User: What chemical problem does this site on ornithine carbamoyltransferase pose for an antibody Fv?

Target: MDCVMCGLANGVEPDAVYFADDDIVAVTPLRKMSRVHYVLLPREHIDDLPTLLRDHPKLAAKIMQRAAEIATERKIDATGYRLVWNFGPDTKQRIPHPHLHLLGGQRMTDTLA

Starting Fv: VH: QVQLVQSGAEVKKPGASVKVSCKASGYTFTQKNIHWVRQAPGQGLEWMGYINPQNGNTKYNEKFKGKATMTSDTSASTAYMELSSLRSDDTAVYYCARKGDKVAYLAYWGQGTTVTVSS VL: DIVMTQSPSTLSASVGDRVTITCKASQSILYNLAWYQQKPGKAPKLLISDVDELLSGVPSRFSGSGSGTEFTLTISSLQPDDFATYFCQQNYDYPWTFGQGTKLEIK

The predicted pose of the binder on its target:
Amino acid sequence: MDCVMCGLANGVEPDAVYFADDDIVAVTPLRKMSRVHYVLLPREHIDDLPTLLRDHPKLAAKIMQRAAEIATERKIDATGYRLVWNFGPDTKQRIPHPHLHLLGGQRMTDTLA
Amino acid sequence: QVQLVQSGAEVKKPGASVKVSCKASGYTFTQKNIHWVRQAPGQGLEWMGYINPQNGNTKYNEKFKGKATMTSDTSASTAYMELSSLRSDDTAVYYCARKGDKVAYLAYWGQGTTVTVSS
Amino acid sequence: DIVMTQSPSTLSASVGDRVTITCKASQSILYNLAWYQQKPGKAPKLLISDVDELLSGVPSRFSGSGSGTEFTLTISSLQPDDFATYFCQQNYDYPWTFGQGTKLEIK
Repeated sequence: MDCVMCGLANGVEPDAVYFADDDIVAVTPLRKMSRVHYVLLPREHIDDLPTLLRDHPKLAAKIMQRAAEIATERKIDATGYRLVWNFGPDTKQRIPHPHLHLLGGQRMTDTLA
Repeated sequence: QVQLVQSGAEVKKPGASVKVSCKASGYTFTQKNIHWVRQAPGQGLEWMGYINPQNGNTKYNEKFKGKATMTSDTSASTAYMELSSLRSDDTAVYYCARKGDKVAYLAYWGQGTTVTVSS
Repeated sequence: DIVMTQSPSTLSASVGDRVTITCKASQSILYNLAWYQQKPGKAPKLLISDVDELLSGVPSRFSGSGSGTEFTLTISSLQPDDFATYFCQQNYDYPWTFGQGTKLEIK
């Protein structure tokens, strides 16, 4: 498959799927970076994060709203969570299909970069 | 009401093959992988691998590559595991299992299938 | 492969005792650990996911803790139904691996 994230969004790894609707999929990554860690992405292929933000701003907002709802379901809404979008090689991004990290469930450092 | 119901016990001679079935009900069969776990007599649990029933893709524990072949039949909501070239140390209980709906571990298990390999 | 090592292998205890079972991973698995209970002739039953999240229907006397490489399962007041073999399992990396088991017996 040419886009790893498109494959995940279309059920190539059904065990990884935490949530799916017509627009959005949330998956558990193979290697979690925090106690609660999901990766949320559009089901539609979108070339990169700037394209998502420019051409699909309502979908970007829905993805972040869904992340907040999952945070409540996982009981990290009171303790806190981070939402992280990566774009470009300085972030060590490997896959251009935009995806949002939801991270929480543990004390995190204040090092943002 | 997720259920995984496995085929009955098998007694085989060395060199034979056996095919264990795992019939799923109570959910959409293609939405979760079916995992296989082995337990030799008096021993612990060994993860053997899984099959994705949506597309037939498999992941095998390297230890069981060439020994086990995992397949599925979506029209029958059934997963299969075939063990080839049986040896006495293949004697074990074999379980099929599935992750929970929002739990990343094996929450639903079949009842197990005992395979006995003896002369 | 990530090796999961349980201790003790066998534990003798009485009803009402507080018991603790330890599971060590050969490398950090963060919080990617589950506990299963297995009774003779039965399939394993998932008790705890992600270190300390009890599955529905699991009694509150069961608890889990740990992170990284060292994890514990605690039963705060042992009941007759709790005599069984307990396994830890990591899902951090493939192949998934289980501990060798801890058999909890009546003293």

Advisor: The site is mostly loops, with acidic side chains along one stretch and basic ones along another, so a binder has to accommodate both charges as well as exposed backbone. All structures and binding outcomes here are computed, not measured. HC and LC mark the binder's heavy and light chains, each numbered sequentially.

User: Tell me whether LC Y92F affects binding.

Advisor: It doesn't appear to in the prediction. Phenylalanine rests against target Arg31 just as tyrosine does, suggesting the hydroxyl is dispensable. The start remains the running best.

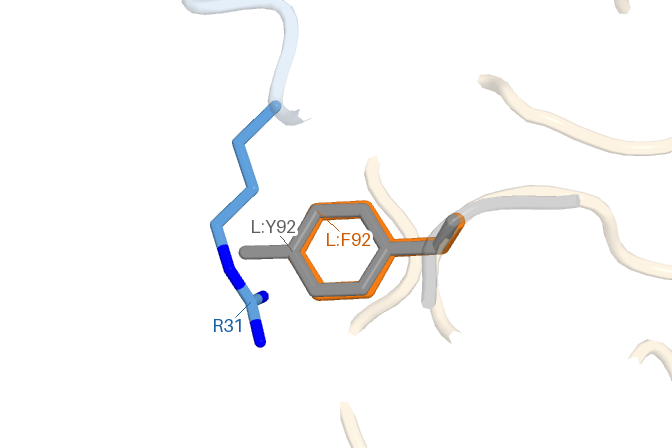
LC Y92F beside target Arg31, with the old side chain gray, the new one orange and the target blue. Dashes in these pictures mark polar contacts in a single prediction; some don't hold up in repeat predictions, and the text doesn't count them.

User: Does HC Q31E with LC E53D gain or lose affinity?

Advisor: It loses predicted affinity. HC Gln31 only grazes target Pro14, while LC Glu53 forms a salt bridge with target Arg74. The shorter aspartate might not reach, but the variant cannot be placed reliably, and neither edit is isolated.

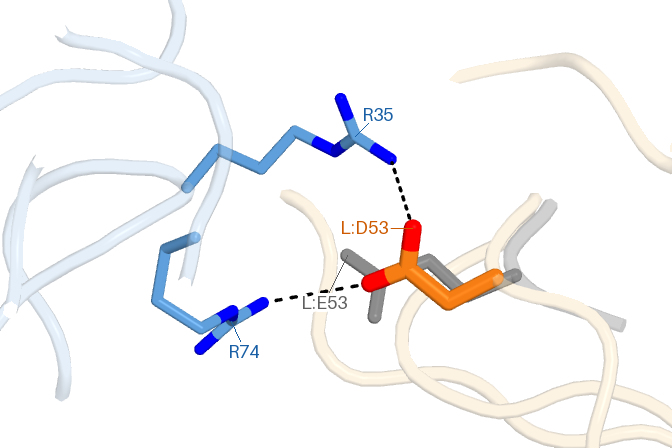
LC E53D with target Arg35 and Arg74.

User: What does LC Y92M do to binding?

Advisor: It weakens modelled binding. LC Tyr92 lies against target Arg31, whereas methionine yields no dependable structure. Since phenylalanine is tolerated, a flat ring probably suits arginine's planar group better than a flexible chain.

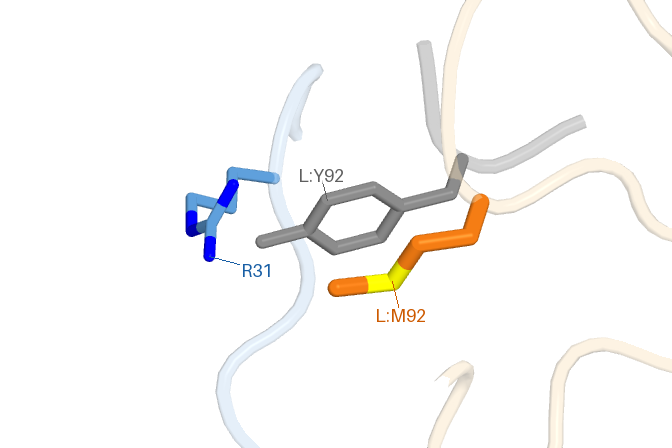
LC Y92M with target Arg31.

User: How does LC Y31S stack up against the running best?

Advisor: Roughly level in predicted binding, so it is not kept. Serine, like tyrosine, contacts target Arg35, implying that this position can do without a ring.

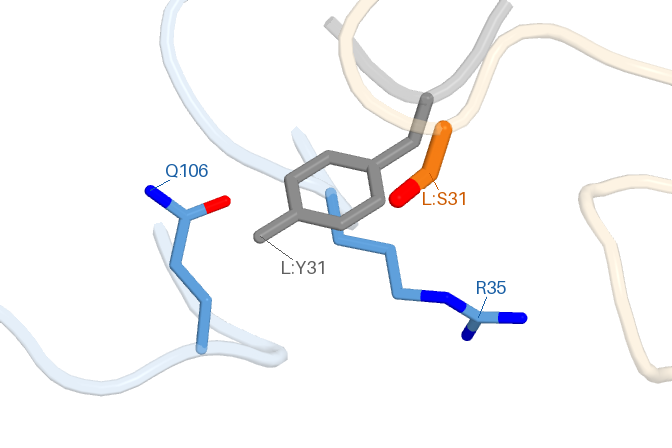
LC Y31S with target Arg35 and Gln106.

User: Tell me whether HC K102V with LC D50W affects binding.

Advisor: It seems to: computed binding weakens. HC Lys102 touches target Tyr18 and pairs with target Glu73, while LC Asp50 pairs with target Lys32 and Arg74. Hydrophobic replacements cannot form those salt bridges, a plausible cost, though the variant's geometry is uncertain.

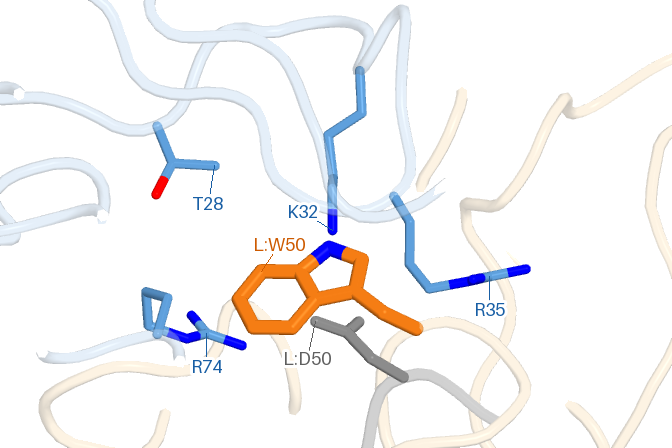
LC D50W with target Thr28, Lys32, Arg35 and Arg74.

User: Explain whether LC N32Y gains or loses affinity.

Advisor: It is predicted to lose affinity. LC Asn32 just brushes target Lys32. Tyrosine may be too bulky beside that loop, but there is no trustworthy pose to confirm it.

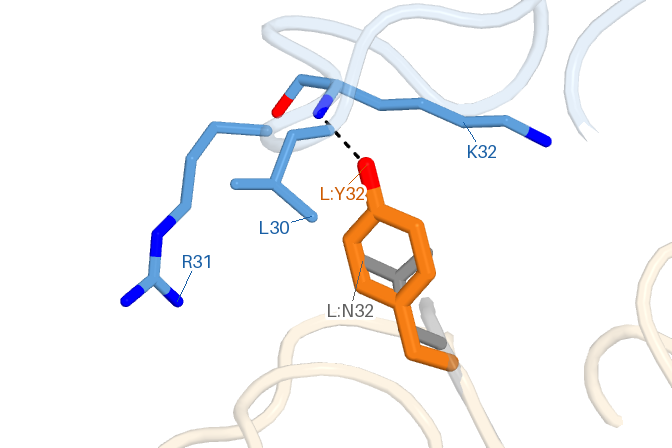
LC N32Y with target Leu30, Arg31 and Lys32.

User: What does LC D52S do?

Advisor: It greatly strengthens predicted binding and becomes the running best. LC Asp52 has a salt bridge to target Arg35, yet serine makes no lasting contact. HC Lys102 trades its bridge to target Glu73 for a hydrogen bond to the target Tyr18 backbone, and HC Gln54 loses its bond to the target Asn10 backbone. These contacts do not readily explain the gain; perhaps removing a charge near LC Asp50 and Glu53 eases repulsion within the loop.

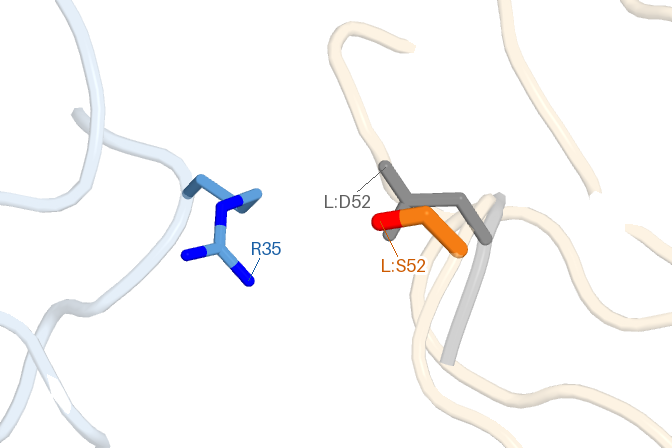
LC D52S with target Arg35.

User: How does HC N52Y with LC D50Q compare?

Advisor: Far behind the running best in the prediction. HC Asn52 bonds to the target Val12 backbone and sits against target Pro14, while LC Asp50 bridges target Lys32 and Arg74. Added bulk, lost charge or both could be responsible, and no reliable structure emerges.

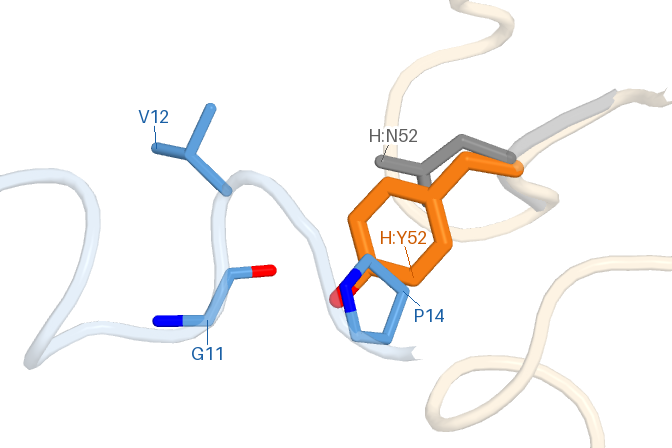
HC N52Y, laid onto the earlier design's pose, with target Gly11, Val12 and Pro14.

User: Tell me whether LC L30N with LC W96F affects binding.

Advisor: It seems to: modelled binding improves, and both edits carry forward. Where LC Leu30 only skims target Lys32, asparagine's amide hydrogen-bonds to that residue's backbone. LC Phe96 makes a hydrophobic contact with target Leu30, where tryptophan has no steady partner. Elsewhere, HC Tyr50 gains a bond to target Glu13. Either edit could supply the benefit.

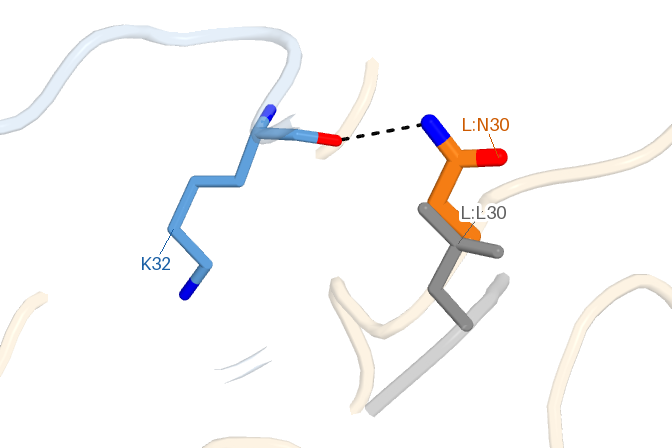
LC L30N with target Lys32.

User: Does LC Y31E with LC E53V gain or lose affinity?

Advisor: It loses a great deal of predicted affinity. LC Tyr31 touches target Ser34, Arg35 and Gln106; glutamate keeps only the arginine, adding a salt bridge. Valine gives up the bridges from LC Glu53 to target Arg35 and Arg74. The new ion pair may not repay those lost, although this round cannot separate the edits.

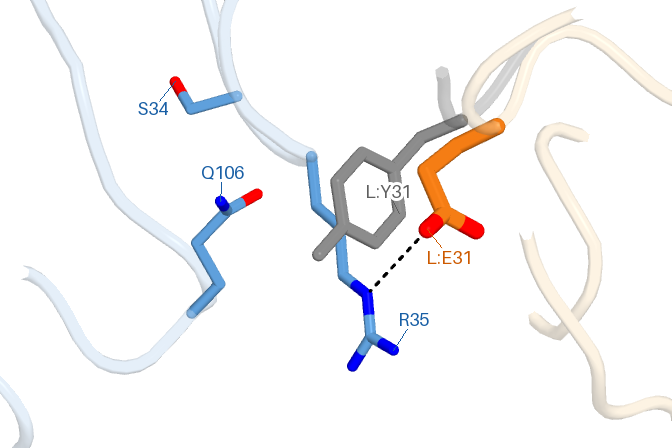
LC Y31E with target Ser34, Arg35 and Gln106.

User: What does HC Y50H do to binding?

Advisor: Nothing notable; computed binding holds steady, and tyrosine stays. Histidine drops the hydrogen bond to target Glu13 and scarcely reaches target Asp15. New bonds from HC Asn52 and Gln54 to the target backbone may compensate.

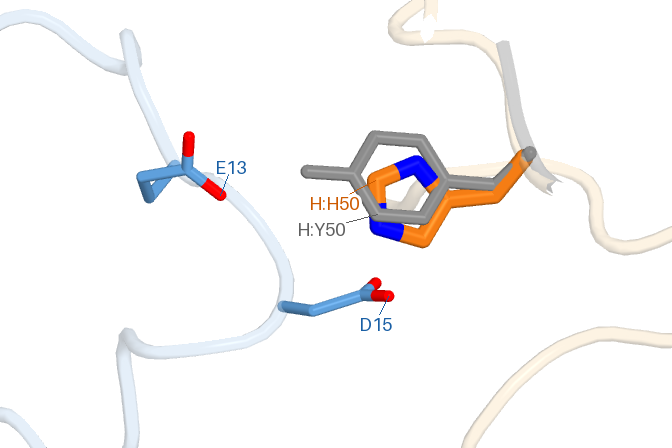
HC Y50H with target Glu13 and Asp15.

User: How does HC N33S with LC F96L stack up?

Advisor: Behind the running best, as modelled. Serine keeps the backbone hydrogen bond to target Asp15 but loses asparagine's other bond to it, along with packing against target Pro14 and Asp15. Leucine loses phenylalanine's contact with target Leu30. Both smaller side chains may fall short of their partners.

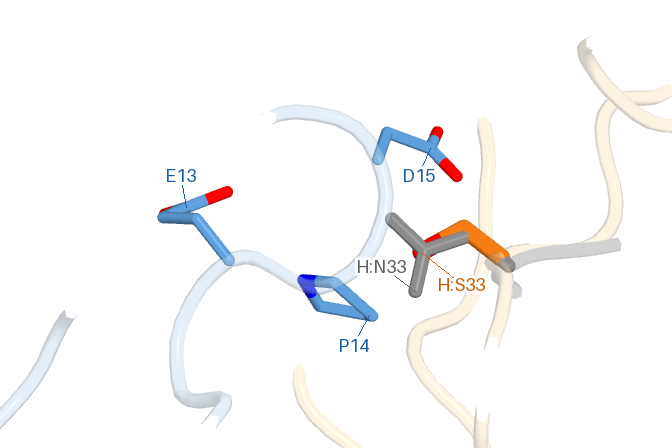
HC N33S with target Glu13, Pro14 and Asp15.

User: Tell me whether LC Y31W affects binding.

Advisor: Not appreciably in the prediction, so the running best stands. Tryptophan retains only target Arg35 among tyrosine's partners. Hydrogen bonds elsewhere are both gained and lost, and the larger ring seems to buy nothing overall.

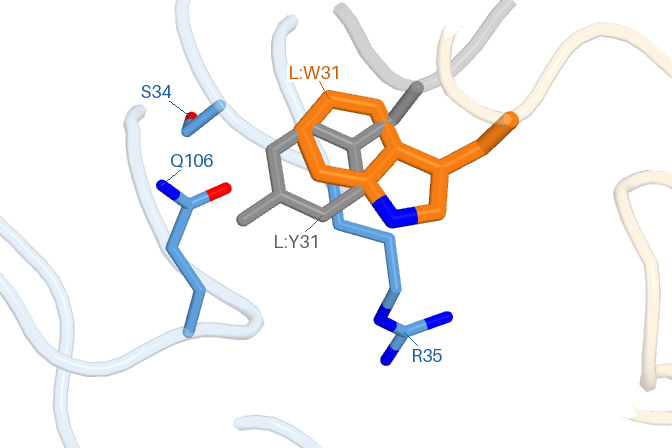
LC Y31W with target Ser34, Arg35 and Gln106.

User: Explain whether HC Q31Y gains or loses affinity.

Advisor: Neither; predicted affinity is conserved, and the edit is set aside. Glutamine and tyrosine both merely graze target Pro14, suggesting a peripheral position.

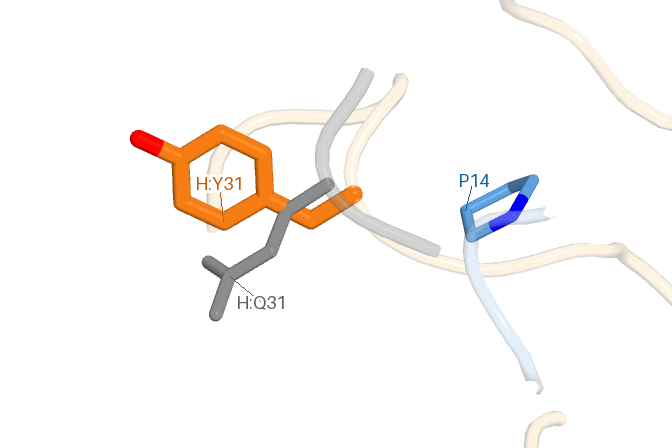
HC Q31Y with target Pro14.

User: What does HC K99F do?

Advisor: Modelled binding hardly moves, and lysine stays. Both side chains lean on target Asp15, so this contact apparently depends more on packing than on positive charge.

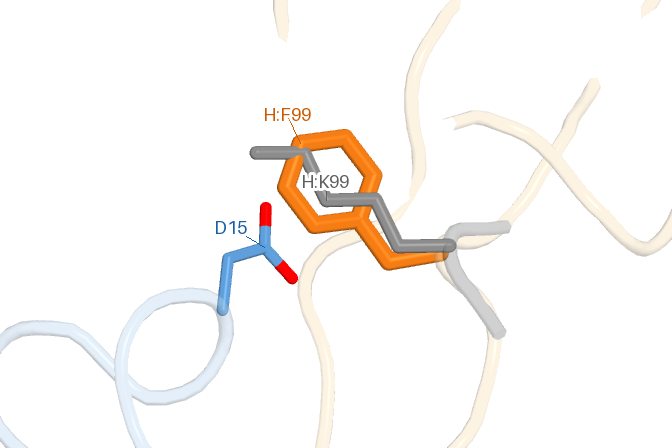
HC K99F with target Asp15.

User: How does HC K32N with HC H35N compare with the running best?

Advisor: It falls behind in predicted binding. HC position 32 makes only glancing contacts either way. HC His35 hydrogen-bonds to target Asp15, which asparagine barely reaches. That lost bond is a plausible cause, though the edits are not tested apart.

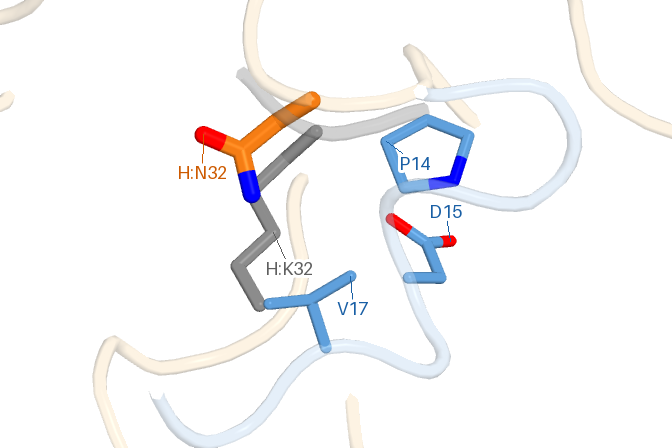
HC K32N with target Pro14, Asp15 and Val17.

User: Tell me whether LC Y31A affects binding.

Advisor: It seems to: computed binding improves, giving a new running best. Alanine gives up target Ser34 and Gln106 but still touches target Arg35. Meanwhile, LC Asn32 bonds to the target Lys32 backbone, LC Asp50 settles against target Arg35, and LC Tyr92 forms a backbone-to-backbone bond with target Arg31. A methyl group may let these neighbours fit more closely. Serine's level result on an earlier design suggests that smallness alone is not enough.

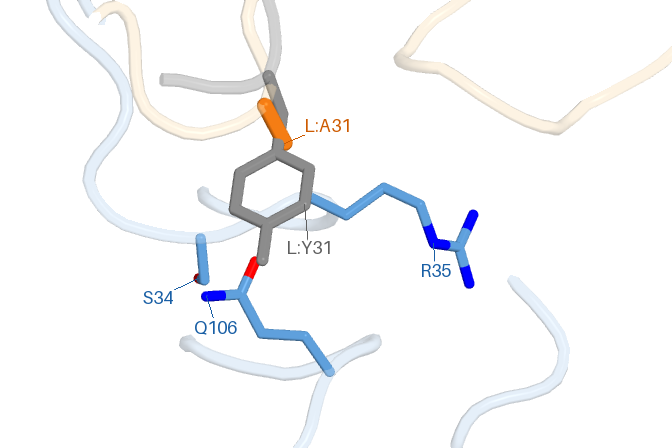
LC Y31A with target Ser34, Arg35 and Gln106.

User: Does LC S52D with LC Y92F gain or lose affinity?

Advisor: It loses predicted affinity. Aspartate restores the salt bridge to target Arg35, which serine hardly touches, but LC Asp50 stops packing against that arginine. LC Phe92 preserves tyrosine's contacts with target Arg31. The earlier single edits point to aspartate as the likelier cause.

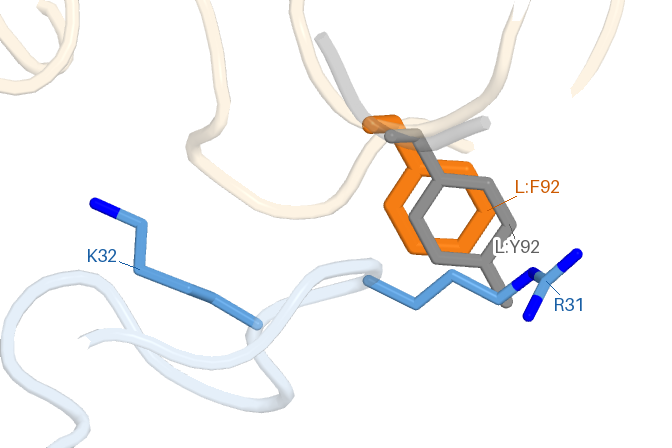
LC Y92F with target Arg31 and Lys32.

User: Which design comes out best overall?

Advisor: The one carrying LC L30N, Y31A, D52S and W96F, which is predicted to bind far better than the start and has a confidently modelled interface.

Its sequence: VH: QVQLVQSGAEVKKPGASVKVSCKASGYTFTQKNIHWVRQAPGQGLEWMGYINPQNGNTKYNEKFKGKATMTSDTSASTAYMELSSLRSDDTAVYYCARKGDKVAYLAYWGQGTTVTVSS VL: DIVMTQSPSTLSASVGDRVTITCKASQSINANLAWYQQKPGKAPKLLISDVSELLSGVPSRFSGSGSGTEFTLTISSLQPDDFATYFCQQNYDYPFTFGQGTKLEIK

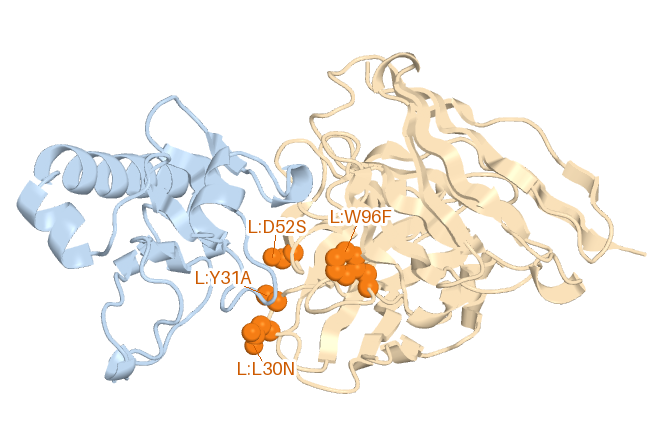
The whole final complex, target pale blue and binder pale orange, with side chains that differ from the start as orange spheres.

User: What does this target want from a binder?

Advisor: Along the acidic stretch, the predictions favor hydrogen-bonding side chains: HC Asn33 and His35 for target Asp15, and HC Asn52 for the target Val12 backbone. HC Lys102 engages target Tyr18, while HC position 99 accepts lysine or phenylalanine.

For the basic residues, they favor well-placed acids: LC Asp50 for target Lys32, LC Glu53 for target Arg35 and Arg74, and LC Asp93 for target Arg31. Around these belong LC Asn30 and Asn32 on the target Lys32 backbone, alanine at LC position 31, an aromatic ring at LC position 92, and LC Tyr94 and Phe96 against target Leu30.

They disfavor tyrosine at LC position 32, methionine at LC position 92, and combinations that strip the acids from LC positions 50 or 53 or shorten the hydrogen-bonding partners of target Asp15. At LC position 52 they favor neutral serine over aspartate, even though aspartate offers a salt bridge.